A minibinder for the copper chaperone PCu(A)C

The target was the copper chaperone PCu(A)C from Hyphomicrobiales.

Target sequence: MKRLFTPVLMFTLSLAAGPAAFAHDYSAGDLQIDHPWSRATPMVAPVAGGYLKITNTGAESDTFLGGSSPIATAVEVHESTLQDGVARMRLLTAGVTIKPGETVELAPGATHLMFIKPTKVFKEGEKVEATLRFEKAGEIKVEFAVQGMGAKQPAENEDHQGHGATP

Starting binder: ELEELFEEVEELEEEKGDYDDEKAYELYMNAAQKLFKNIKNPSKKQKKAYVKFSMEAESSMPEQGVKFARKYIKKLKKELKKQ

All structures and changes in binding were computed rather than measured, and reflect a prediction model's assessment of each variant's interface.

The first candidate changed E to Q at position 58, in the binder's third helix. E58 had hydrogen-bonded to target Y51 and, through its backbone, to target R39. The substitution was predicted to strengthen binding and was kept. Q58 retained the bond to R39, rested against that residue, and traded the Y51 bond for one to the backbone of target G49. A neutral amide may suit this site better because it can donate hydrogen bonds and is easier to bury than a carboxylate.

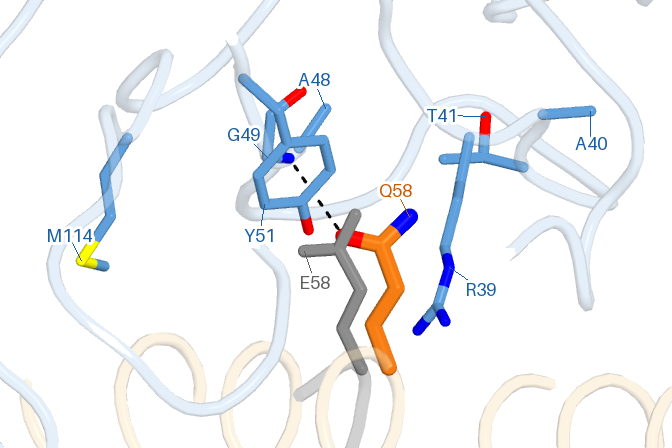
E to Q at position 58 near target R39, G49 and Y51, with the old side chain gray, the new one orange and target residues blue. Throughout, dashed lines are the polar contacts of just the one model drawn; only those that persist from model to model count as bonds in the text.

Building on Q58, the next candidate combined M to E at position 61, in a loop, with Y to H at position 72, in the fourth helix. M61 had lain against target M149, while Y72 had no consistent target contact. The modelled interaction became much stronger, and both substitutions were carried forward. E61 only grazed target R39, P108 and G109, and H72 found no steady partner. In the second helix, binder E22, Y25 and N30 gained contacts with target K152, G150 and M149, respectively, while binder M29 left target P42, M43 and A45. A shift in how the binder sat may explain the gain, but neither substitution could be credited alone.

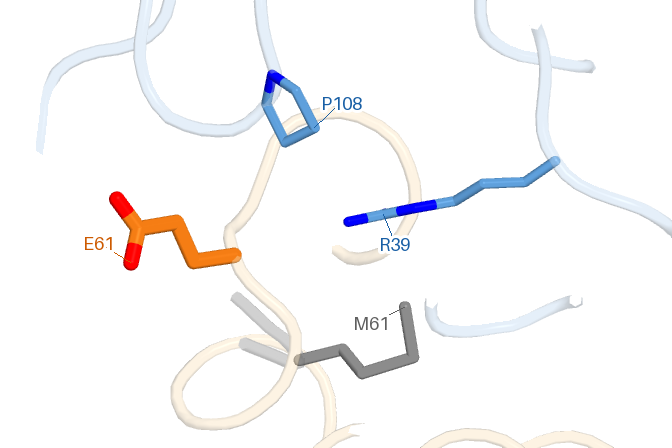
M to E at position 61 near target R39 and P108, with the old binder laid onto the new pose.

E to H at position 26 altered a second-helix residue that rested on target M149. By the model, this candidate was far less likely to bind than the best design so far, and it was set aside. H26 still touched M149, but binder N30 no longer did. Binder A57 also lost its backbone hydrogen bond to target R39, and binder Q58 its contact with target M114. The lost charge may have mattered, though the local contacts offered no clear explanation.

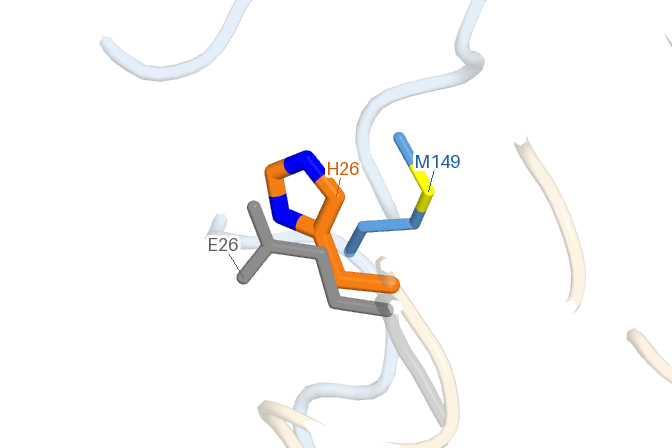
E to H at position 26 beside target M149.

Two third-helix substitutions came together, V to M at position 51 and M to W at position 55. Binder V51 had touched target P46, and binder M55 had nestled among target V47, M89 and M114. Predicted binding weakened sharply, and neither was kept. M51 stayed on P46, while W55 held V47 and M89 but exchanged M114 for target H78 and I116. Binder Y50 moved from target P46 to M43. The added bulk at one or both positions probably disturbed the fit against this hydrophobic surface.

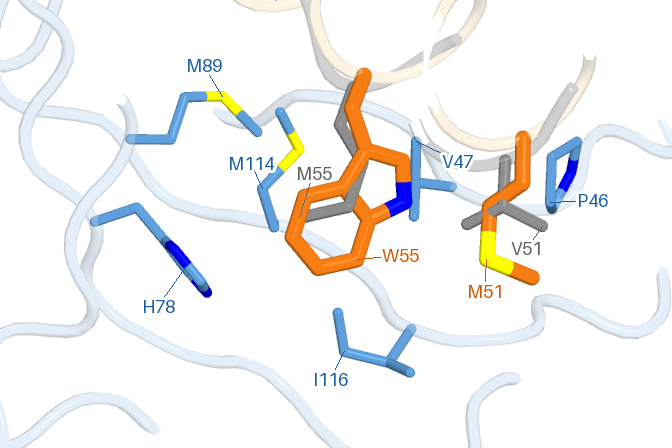
V to M at position 51 and M to W at position 55, with target P46, V47, H78, M89, M114 and I116.

Y to W at position 19 enlarged a loop residue that had no regular contact with the target. The model made this candidate much less likely to bind, and Y19 stayed. W19 had no regular contact either. Elsewhere, binder N30, K37 and Q58 lost contact with target M149, M43 and M114, respectively, while other contacts formed. Nothing at position 19 itself explained the result.

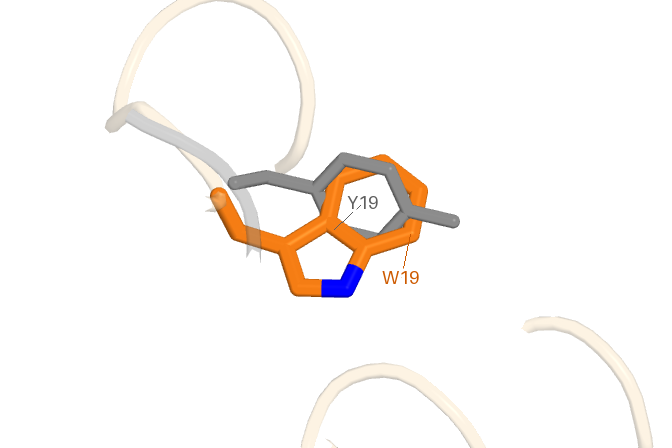
Y to W at position 19, with no target residue close enough to be drawn.

Another candidate paired Q to D at position 58 with S to A at position 59. In the best design so far, Q58 touched target A48 and M114, and its backbone hydrogen-bonded to target Y51. S59 touched target M89, hydrogen-bonded to target H112 and shared a backbone hydrogen bond with target G109. The pair was predicted to weaken binding greatly and was dropped. The model could not place this binder reliably. Returning a negative charge to position 58 and removing the serine hydroxyl were both plausible causes.

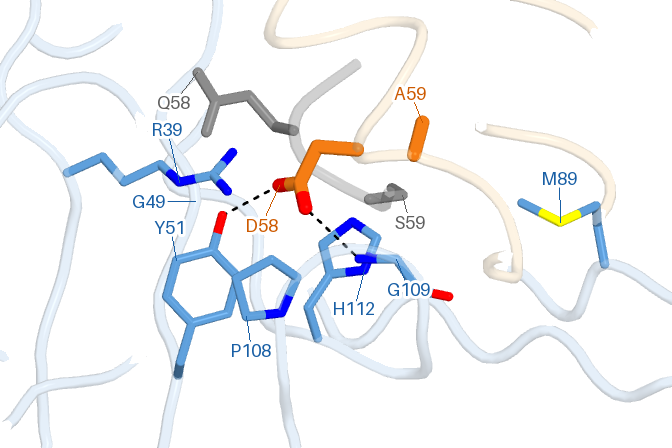
Q to D at position 58 and S to A at position 59, with target Y51, M89, G109 and H112.

Q to D at position 58 was also tried with E to N at position 61. Q58 had sat by target A48, Y51 and M114, and E61 at the fringe of target R39, P108 and G109. The modelled interaction was far weaker, leaving the best design so far unchanged. No dependable arrangement of the complex emerged. The shared D58 made aspartate a suspect in this candidate and the previous one, but it was never tested alone.

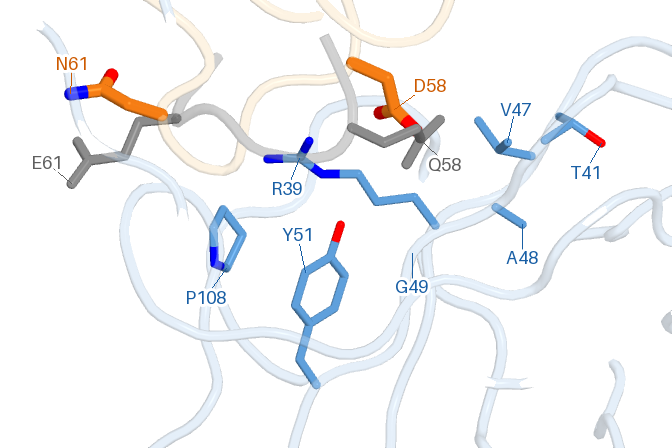
Q to D at position 58 and E to N at position 61 near target R39, A48, Y51 and P108, with the variant laid onto the earlier design's pose.

E to H at position 61 was combined with Q to I at position 64, in the fourth helix. E61 had only brushed the target, whereas Q64 leaned on target L82. Binding was predicted to be much weaker, and both substitutions were discarded. H61 reached target K152 and I64 remained on L82. Binder S59 now lay against target H112 without hydrogen-bonding to it, a loss that may have outweighed the new packing.

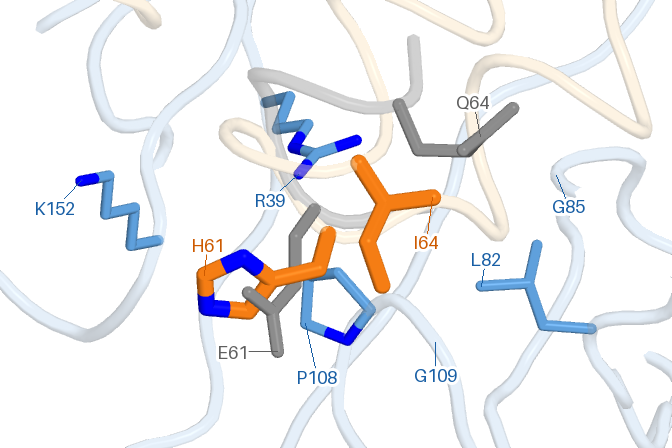
E to H at position 61 and Q to I at position 64, with target R39, L82, P108 and K152.

Q to M at position 58 came with S to E at position 60. Q58 had contacted target A48, Y51 and M114, and the backbone of loop residue S60 had hydrogen-bonded to target R39. This candidate was far less likely to bind, by the model, and was not retained. Its placement was too uncertain for contacts to be read. Methionine lacks the polar end of glutamine, and glutamate added bulk and charge to a closely engaged loop, so either could have been responsible.

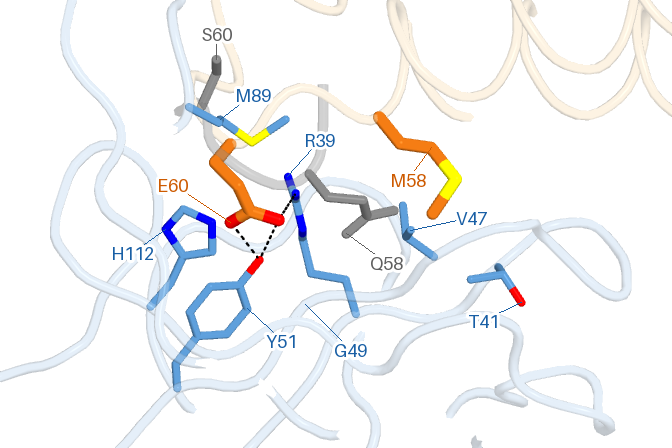
Q to M at position 58 and S to E at position 60, with target R39, G49, Y51 and H112.

E to H at position 26 returned alongside F to M at position 68, in the fourth helix. E26 had touched target M149, and F68 target A87. A large drop in predicted binding ruled the pair out. Both new residues kept those partners, but binder Q58 shifted from target M114 toward V47, and binder S54 left target P46. Since H26 alone had been costly, the result said little about M68.

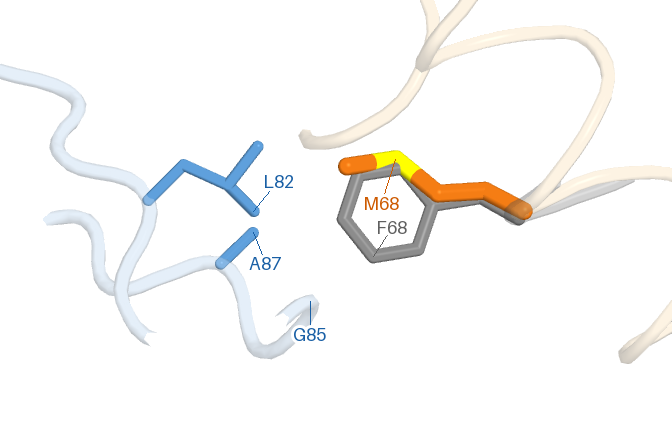
F to M at position 68 near target L82, G85 and A87.

The next candidate carried S to N at position 59 and E to K at position 61. S59 had engaged target M89, G109 and H112, while E61 skimmed target R39, P108 and G109. The modelled interaction weakened markedly, and the candidate was rejected. N59 nevertheless kept the serine's partners and added hydrogen bonds to target S80 and the G109 backbone, and K61 rested on G109. Binder E22 and F68 lost contact with target K152 and A87, respectively. A positive charge near R39, or the larger residue at 59, may have cost more than the extra bonds supplied.

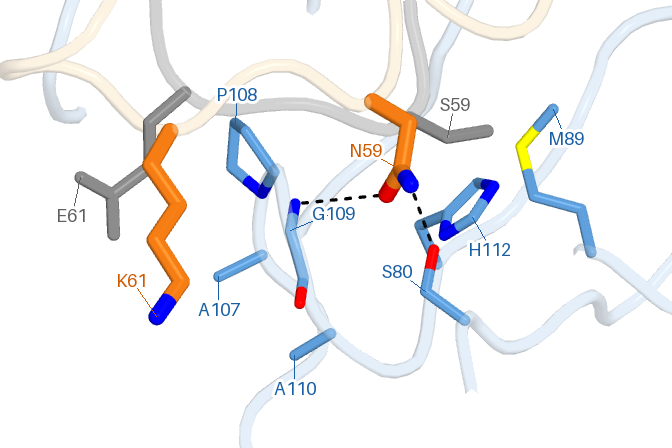
S to N at position 59 and E to K at position 61, with target S80, M89, G109 and H112.

E to G at position 61, made alone, removed the side chain lying loosely beside target R39, P108 and G109. Predicted binding fell steeply, so E61 remained. The model found no convincing position for the binder. Glutamate may contribute through attraction to R39, which needs no close packing, and glycine may also have made the loop too flexible.

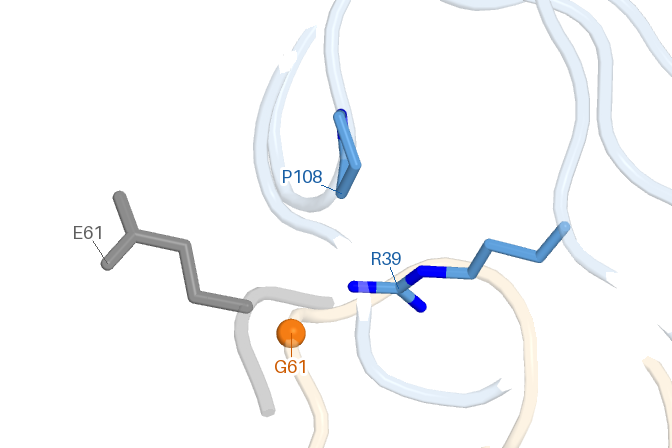
E to G at position 61 near target R39 and P108.

E to Q at position 22, in the second helix, accompanied E to D at position 61. E22 had rested against target G150 and K152, and E61 had lightly touched target R39, P108 and G109. The model rated binding much less likely, and neither substitution was adopted. The binder's position was again unresolved. Neutralizing E22 may have removed an attraction to K152, or aspartate may have been too short to stand in for E61 despite sharing its charge.

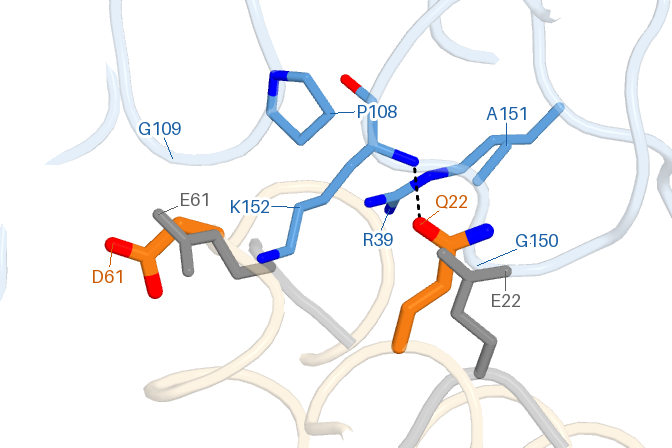
E to Q at position 22 and E to D at position 61, with target R39, P108, G150 and K152.

Q to Y at position 33, in the second helix, was joined by G to A at position 65, in the fourth. Q33 had touched target P42 and M43, and G65 had no lasting target contact. The pair was predicted to strengthen binding, and this became the best design so far. Y33 kept both partners and reached target A45, while binder Y25 gained contact with target R39. A65 made no steady contact. The aromatic ring may have covered the nonpolar target loop better, and alanine may have stabilized its helix, but the two effects were not separated.

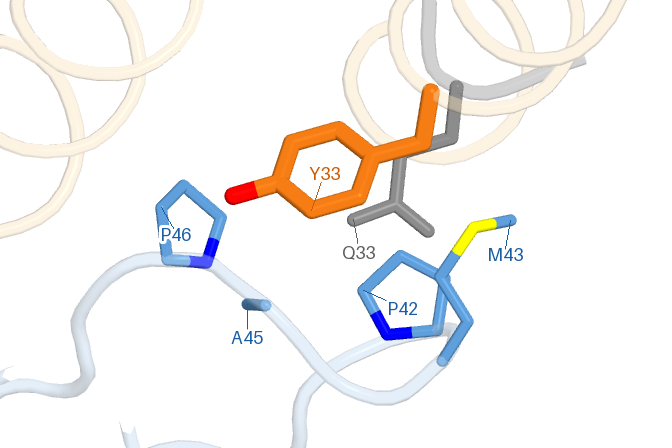
Q to Y at position 33, with target P42, M43, A45 and P46.

Q to T at position 58 was made in that design, where Q58 touched target A48, G49 and M114 and hydrogen-bonded to target Y51 and the G49 backbone. Predicted binding was essentially unchanged, and Q58 was retained. T58 kept only the A48 contact and the bond from its own backbone to Y51. This suggested that being neutral and polar mattered more here than glutamine's particular side-chain bonds.

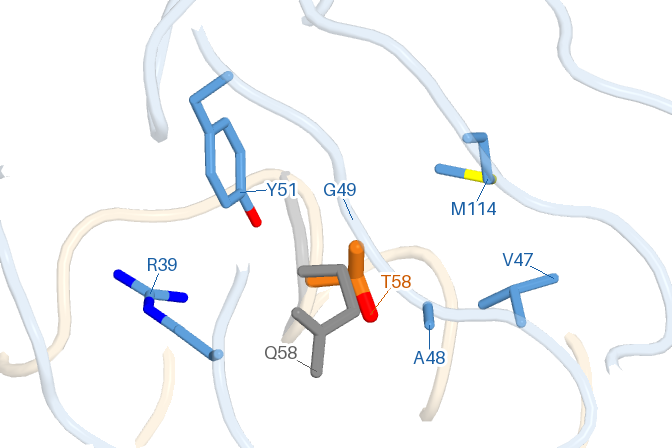
Q to T at position 58, with target A48, G49, Y51 and M114.

The best design overall carried Y33, Q58, E61, A65 and H72, and was predicted to bind much more strongly than the starting binder.

Final binder: ELEELFEEVEELEEEKGDYDDEKAYELYMNAAYKLFKNIKNPSKKQKKAYVKFSMEAQSSEPEQAVKFARKHIKKLKKELKKQ

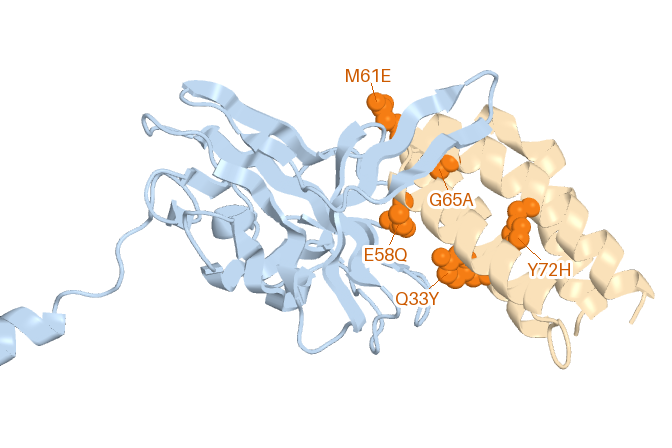
The final complex, with the target pale blue, the binder pale orange and side chains that differ from the start as orange spheres.

The predictions favored an interface centered on binder positions 57 to 61, with backbone hydrogen bonds to target R39, Y51 and G109. The preferred side chains were a neutral polar Q or T at 58, a small serine hydroxyl at 59 facing target H112, and glutamate at 61 despite its sparse contacts. Around this center, binder M55 fitted among target V47, M89 and M114, binder Y50, V51 and S54 met target P46, and binder Y33 covered target P42, M43 and A45. Acidic binder residues D21, E22 and E26, together with Y25, faced target M149 to K152, where D21 formed a salt bridge with K152.

The predictions argued against histidine at binder position 26, glycine at 61 and tryptophan at 19. Aspartate at 58, added bulk at 51 and 55, and other replacements at 59 to 61 also fared poorly in the model, although each was tested only as part of a pair.